Mutations in a minibinder against NrdH-redoxin

The target is NrdH-redoxin from Actinomycetota; the sequence used here may cover just one domain of the protein.

Target sequence: MTNPSDQQIEFYWRPGCPFCMTLERSLNKLNVPYAKRNIWENPADAAFVRSVANGNEVVPTVRIGGTSLVNPSAQQVVTTTNAELPGLLESPTQKSAGFRRRLRR

Starting binder, 69 residues: DKEYFYDFESEKYPSGKISIDIYAYDENNNFFAEYDFLFDKNKNILYSSYGPDYEIFAEVGKEIWEEVQ

Predicted starting complex, target first:
């Protein structure tokens, strides 16, 4: 039986981390699902980060199935997820754009 | 009496979710703010960024949602 945590994206972060905020915004823009793990609230989560970041509590750290990425870009998360957890991410089927629309309110 | 100009980009997903990013500029063409929305298939906001005049640009996001169906 597969471990449920190996079937999802886990986002390790701490309050006040600017890189964490930037990555989270990018993942939300890309419709990427993830579970947040606050390393200041759970010592086991902090220990996990140290185990994959050379003993340091480097955040953001992202676990994708059994693969871990330390301080990744959103594109690295997407690429790794498609390789490790195929089918988890939706790909857009249709794109639209608009240019220089005027708004008066 | 505020006037803005904006560009937008949108992406539609198989689930019916639609992402809409709005890049807003003031009347002098200076960058004002970016607003990012993710809507479900029923026009509910699942995620949004925030910023000045958010309510105005949330309504713009909903108008774009209708346009790109």
């Amino acid at each position: 039986m597969t471990n449920p945590s190996d079937q999802q994206i886990e986002f390790y972060w701490r309050p006040g981390c600017p890189f964490c905020m930037t990555l989270e915004r990018s993942l939300n823009k890309l419709n990427v699902p993830y579970a947040k793990r606050n390393i200041w609230e759970n010592p086991a989560d902090a220990a996990f980060v140290r185990s994959v970041a050379n003993g340091n509590e480097v955040v953001p750290t992202v676990r994708i199935g059994g693969t871990s990425l330390v301080n990744p870009s959103a594109q690295q998360v997407v690429t790794t997820t498609n390789a490790e957890l195929p089918g988890l991410l939706e790909s857009p089927t249709q794109k639209s754009a608009g240019f220089r629309r005027r708004l008066r309110r | 009496d505020k006037e803005y100009f904006y560009d937008f980009e949108s992406e539609k997903y198989p689930s019916g979710k639609i992402s809409i990013d709005i890049y807003a500029y003031d009347e002098n063409n200076n960058f004002f703010a970016e607003y990012d929305f993710l809507f479900d298939k029923n026009k509910n906001i699942l995620y949004s960024s925030y910023g000045p005049d958010y309510e105005i640009f949330a309504e713009v996001g909903k108008e774009i949602w209708e346009e790109v169906q």

The site has two parts. Target residues Glu24 to Tyr34 form part of a helix and the loop after it, facing the binder's sheet. Target residues Glu90 to Arg105 form a short loop and an arginine-rich strand, which pairs with the binder's first strand. All structures and outcomes here are computed rather than measured, with effects on binding judged from predicted complexes. Each variant is made from the running best, initially the starting binder, and compared with it.

1. Q: Does p.Tyr47Gln, in the binder's fourth strand, improve recognition of the target? A: Yes, predicted recognition improves. Tyrosine rests against target Asn28. Glutamine hydrogen-bonds to that residue and to the backbone of target Val32 and Tyr34, and also lies against Tyr34. Its amide both donates and accepts hydrogen bonds, which probably suits this exposed backbone. Elsewhere, hydrogen bonds to target Lys29 and Asn31 appear and may contribute. This variant becomes the running best.

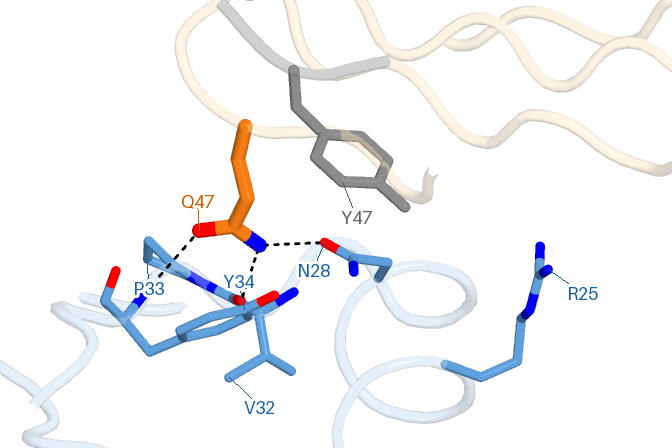
The p.Tyr47Gln mutation, with the old side chain in gray, the new one in orange, and target residues including Asn28, Val32 and Tyr34 in blue. The close-ups each come from a single predicted structure, whose polar contacts are dashed; a bond that most other predictions lack is treated as absent in the text.

2. Q: Is p.Glu11Ala, in the first strand, likely to hurt the interaction? A: No, the predicted interaction stays about the same. Glutamate lies against target Pro92 and Lys95 and forms a salt bridge with the lysine, while alanine only grazes this stretch. That salt bridge therefore seems to add little. The mutation is not kept.

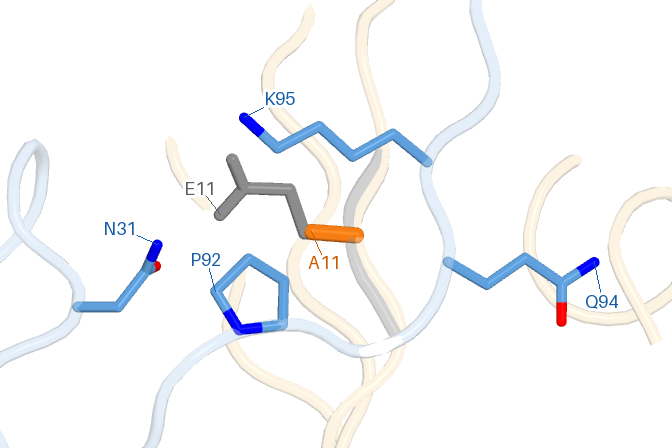
The p.Glu11Ala mutation beside target Pro92, Gln94 and Lys95.

3. Q: How does binding shift, if at all, with p.Leu38Ile in the third strand? A: Predicted binding does not shift appreciably. Leucine scarcely reaches target Asn31, whereas isoleucine sits against both Asn28 and Asn31. However, binder Tyr13 and Ser19 lose their hydrogen bonds to target Asn31, and binder Tyr23 loses its bond to target Lys29, so gains and losses may cancel. The running best is unchanged.

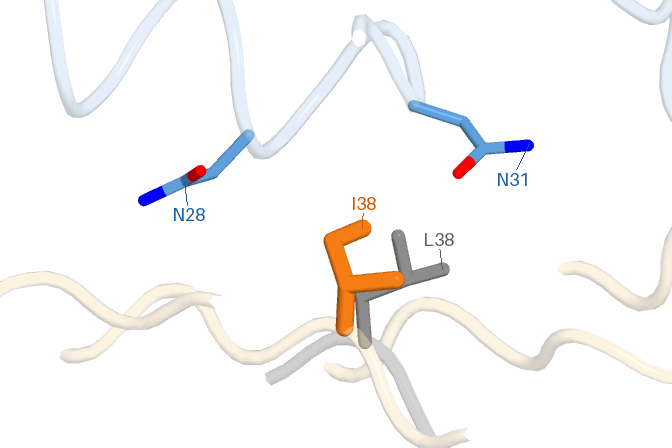
The p.Leu38Ile mutation with target Asn28 and Asn31.

4. Q: Do p.Tyr4Phe, p.Phe5Leu and p.Phe8Leu, together in the first strand, improve recognition? A: No, modelled recognition worsens. Binder position 4 still meets target Leu103, position 5 still meets Arg100 and Arg102, and position 8 keeps Ala97 and Gly98 while adding Arg101. The backbone pairing also survives. These contacts do not explain the decline, and no single mutation can be blamed. The variant is set aside.

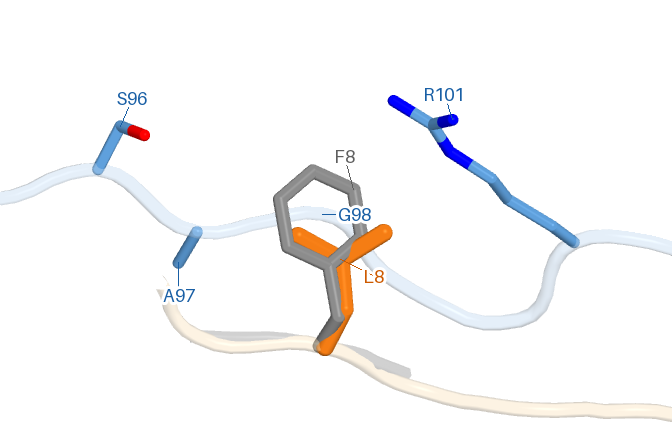
The p.Phe8Leu mutation with target Ala97, Gly98 and Arg101.

5. Q: Is combining p.Ser10Trp, p.Leu38Ile and p.Ser49Thr likely to hurt the interaction? A: No, it is predicted to help. In the first strand, tryptophan keeps serine's backbone pairing with target Ser96 and spreads its ring over Gln94, Lys95 and Ser96. Binder Ile38 again meets target Asn28 and Asn31. At binder loop position 49, threonine trades serine's hydrogen bond to target Arg25 for close contact with Glu24 and Arg25. Since p.Leu38Ile alone makes little difference, the gain plausibly involves the other mutations, but neither is tested separately. All three enter the running best.

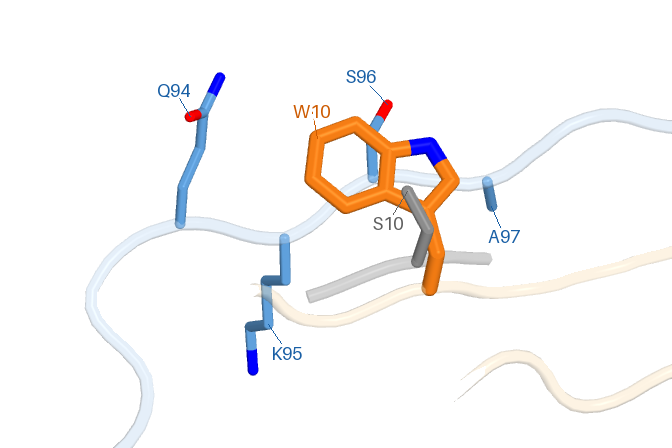
The p.Ser10Trp mutation alongside target Gln94, Lys95 and Ser96.

6. Q: How does binding shift, if at all, with p.Tyr4Asp in the first strand? A: Predicted binding shifts downward. Aspartate retains the backbone pairing and contact with target Leu103 and adds a salt bridge to Arg105, but binder Lys2 loses its backbone pairing with that arginine. A small charged group probably covers the leucine less well than a ring does, and the end of the paired strands may loosen. Tyr4 stays in the binder.

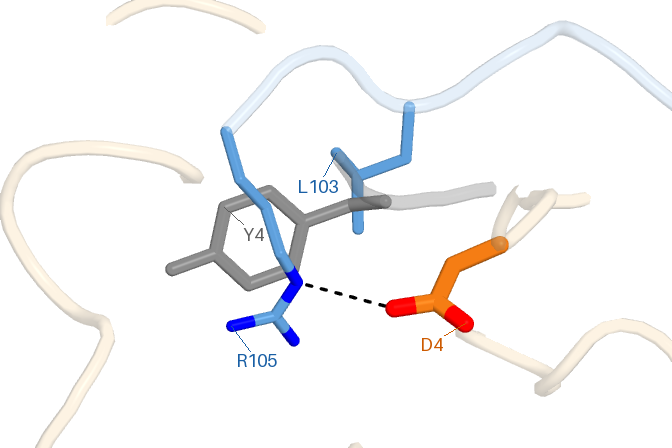
The p.Tyr4Asp mutation with target Leu103 and Arg105.

7. Q: Does p.Ile38Thr, in the third strand, improve recognition? A: No, computed recognition worsens sharply. Threonine hydrogen-bonds to target Asn31 but gives up isoleucine's fit against Asn28 and Asn31. Binder Asp21 and Tyr23 also stop pressing against target Lys29. The hydrogen bond apparently cannot replace the lost nonpolar bulk, and the running best keeps Ile38.

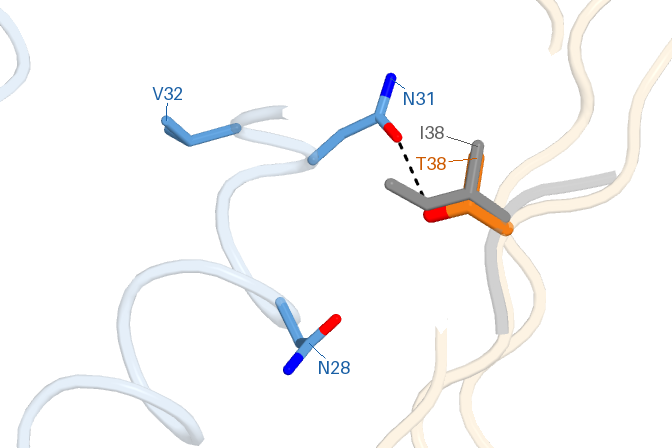
The p.Ile38Thr mutation near target Asn28, Asn31 and Val32.

8. Q: Is p.Gln47Glu, in the fourth strand, likely to hurt the interaction? A: Yes, it is predicted to hurt badly. Glutamine hydrogen-bonds to target Asn28 and the backbone of Val32 and Tyr34. The glutamate variant cannot be placed reliably on the target, so its contacts are unknown. One possible reason is that glutamate, though similar in shape, is charged and cannot donate hydrogen bonds to backbone carbonyls. The binder retains Gln47.

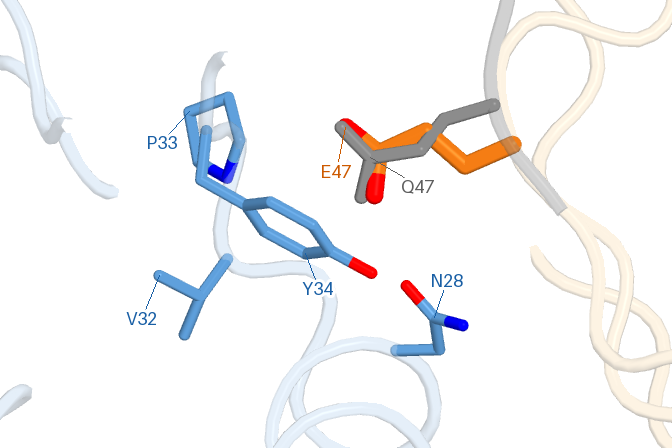
The p.Gln47Glu mutation with target Asn28, Val32 and Tyr34.

9. Q: Which way does binding move, if at all, with p.Glu3Gly, p.Tyr23Leu and p.Ile38Trp? A: Predicted binding moves steeply downward. Glycine removes the first strand's salt bridge to target Arg102. In the second strand, leucine loses tyrosine's hydrogen bond and contact with target Lys29. In the third, tryptophan touches target Asn31 but no longer Asn28. Hydrogen bonds to Asn31 appear elsewhere without rescuing the variant. Any of the mutations could be responsible, and none is kept.

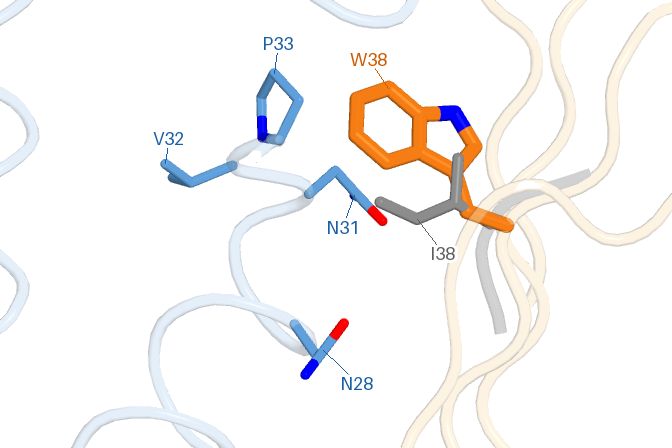
The p.Ile38Trp mutation with target Asn28, Asn31, Val32 and Pro33.

10. Q: Does p.Phe57Val, in the binder's helix, improve recognition? A: No, predicted recognition becomes far worse. Phenylalanine reaches target Leu103, while the shorter valine makes no lasting contact with the target. Along the first strand, binder Tyr6 loses its backbone pairing with target Arg100, and contacts with target Ala97 and Phe99 disappear. The ring may both cover the leucine and support the paired strands. Binder Phe57 stays.

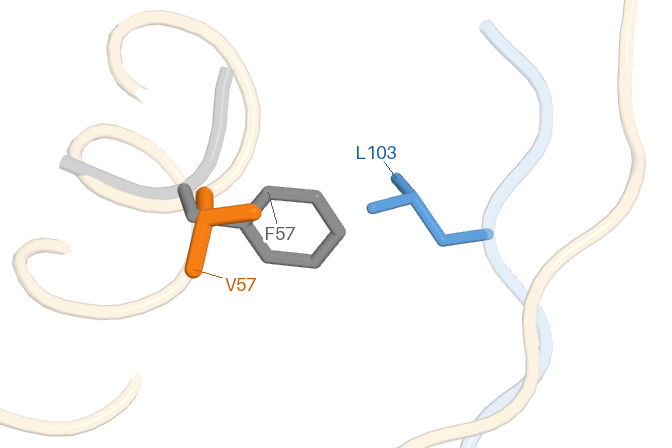
The p.Phe57Val mutation with target Leu103.

11. Q: Would p.Glu34Asp, in the third strand, be likely to hurt the interaction? A: Yes, the modelled interaction suffers greatly. Aspartate preserves the salt bridges to target Arg25 and Lys29 but no longer lies along Arg25. Binder Asp21 and Tyr23 also lose their fit against target Lys29, as does binder Asp36 against Arg25. This suggests that side-chain length matters here as well as charge. The running best keeps Glu34.

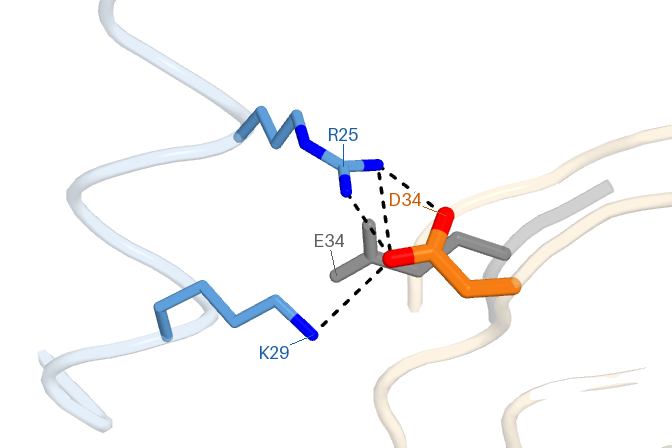
The p.Glu34Asp mutation with target Arg25 and Lys29.

12. Q: How does binding shift, if at all, with p.Glu11Val, p.Thr49Leu and p.Glu63Gln? A: Computed binding shifts far downward. Valine preserves the first strand's contacts with target Pro92 and Lys95. Leucine, in the loop, keeps target Arg25 but loses Glu24. Glutamine removes the helix's salt bridge to target Arg105, and binder Tyr6 again loses its pairing with target Arg100. Position 11 tolerates alanine in an earlier variant, so the other mutations are likelier causes, though neither is isolated. None is carried forward.

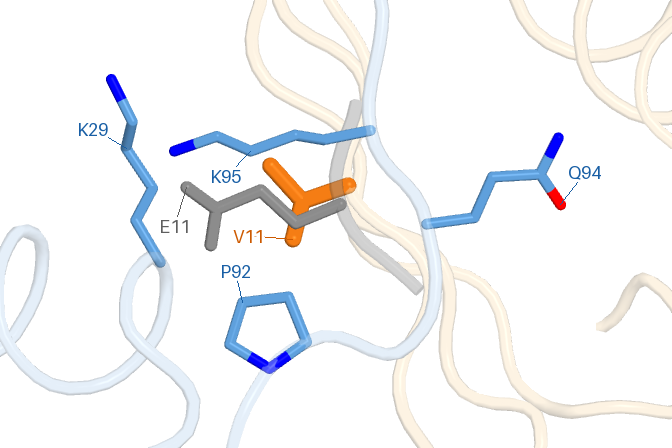
The p.Glu11Val mutation near target Lys29, Pro92 and Lys95.

13. Q: Does p.Tyr6Gln, in the first strand, improve recognition? A: No, predicted recognition worsens. Tyrosine lies against target Arg101 and Leu103, with its backbone paired to Arg100 and Arg101. Glutamine keeps only the Arg101 interactions, and its neighbours lose contact with target Ala97 and Phe99. The broad ring probably helps seat this whole stretch. The binder retains Tyr6.

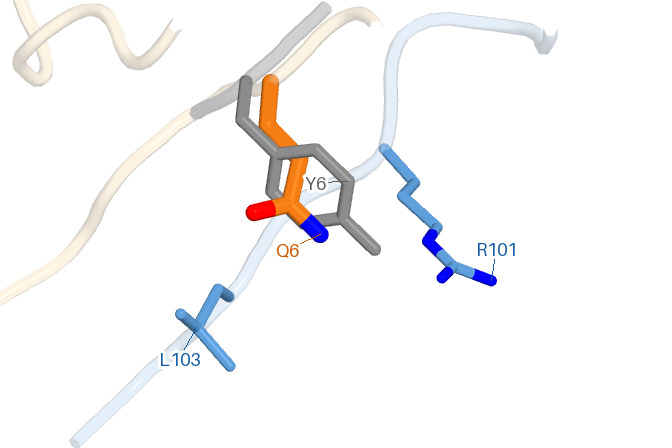
The p.Tyr6Gln mutation with target Arg101 and Leu103.

14. Q: Is p.Glu11Lys, in the first strand, likely to hurt the interaction? A: No, it is expected to help. Like glutamate, lysine rests against target Pro92 and Lys95, but it also hydrogen-bonds to the backbone of target Lys29. Its long chain and donor tip link the two parts of the site. This may explain the gain, since glutamate, alanine and valine side chains cannot donate such a bond. Lys11 joins the running best.

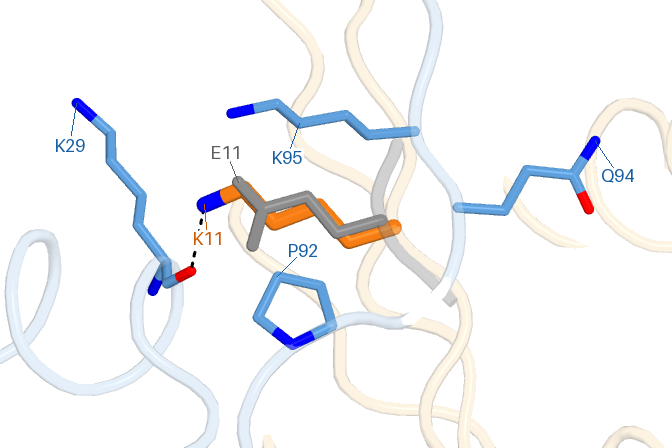
The p.Glu11Lys mutation with target Lys29, Pro92 and Lys95.

15. Q: How does binding shift, if at all, with p.Tyr13Phe in the first strand? A: Predicted binding shifts downward. Both rings sit against target Asn31, Glu90, Ser91 and Pro92, so the contacts leave the result unexplained. The hydroxyl may suit these polar surroundings, although it makes no hydrogen bond to the target in the running best. Binder Tyr13 stays.

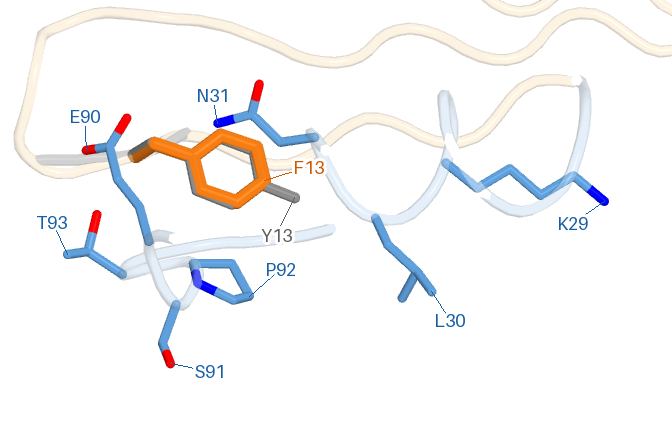
The p.Tyr13Phe mutation among target Asn31, Glu90, Ser91 and Pro92.

16. Q: Do p.Glu3Leu, p.Glu34Asp and p.Ile64Gln together improve recognition? A: No, modelled recognition worsens. In the first strand, leucine touches target Arg102 and Arg104 but loses glutamate's salt bridges to them. Binder Asp34 keeps the contact with target Arg25 and the salt bridge to Lys29. Position 64, in the binder's helix, only brushes target Arg101 before and after. The lost charge pairing may matter, as may p.Glu34Asp, which is unfavorable alone, but their shares cannot be separated. The variant is dropped.

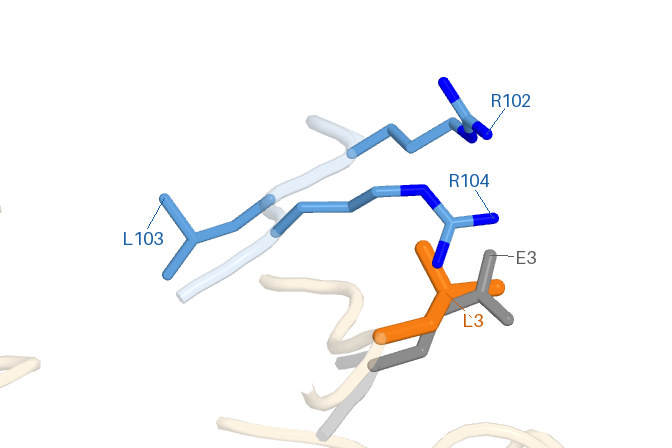
The p.Glu3Leu mutation with target Arg102, Leu103 and Arg104.

The best design overall is variant 14, carrying p.Ser10Trp, p.Glu11Lys, p.Leu38Ile, p.Tyr47Gln and p.Ser49Thr. Its predicted binding is far better than that of the starting binder, and its interface is modelled with confidence.

Final binder: DKEYFYDFEWKKYPSGKISIDIYAYDENNNFFAEYDFIFDKNKNILQSTYGPDYEIFAEVGKEIWEEVQ

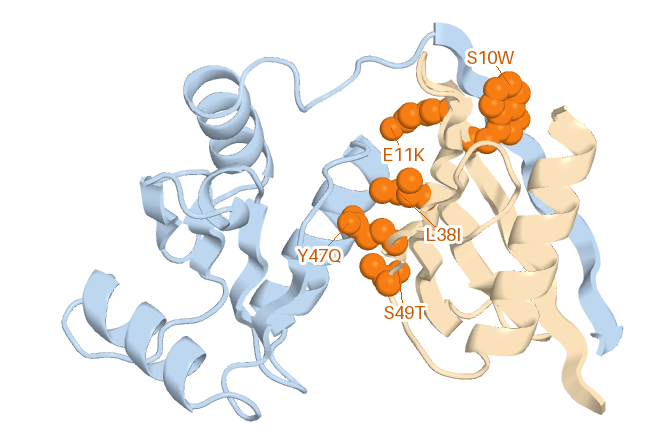
The whole final complex, with the target in pale blue, the binder in pale orange, and side chains that differ from the start as orange spheres.

Along the target's strand, the predictions favor backbone pairing from binder Lys2 to Lys12, supported by large side chains. Binder Tyr4, Tyr6 and Phe57 provide aromatic cover for target Leu103, while the acidic Glu3, Glu63 and Glu67 meet target arginines. Where the two parts of the site approach each other, the predictions prefer lysine, a long hydrogen-bond donor, at binder position 11 and tyrosine over phenylalanine at 13.

Against the target's helix and following loop, they favor glutamine's amide at binder position 47, glutamate's reach at 34, and a medium-sized nonpolar residue at 38. Binder Trp10 and Thr49 are favored as a group with Ile38.

The changes to avoid, on these predictions, are shrinking the rings around target Leu103, putting an acid at binder position 47, shortening Glu34, and making position 38 small and polar. In these variants, a new salt bridge or hydrogen bond does not make up for the loss of a well-fitted side chain at position 4 or 38.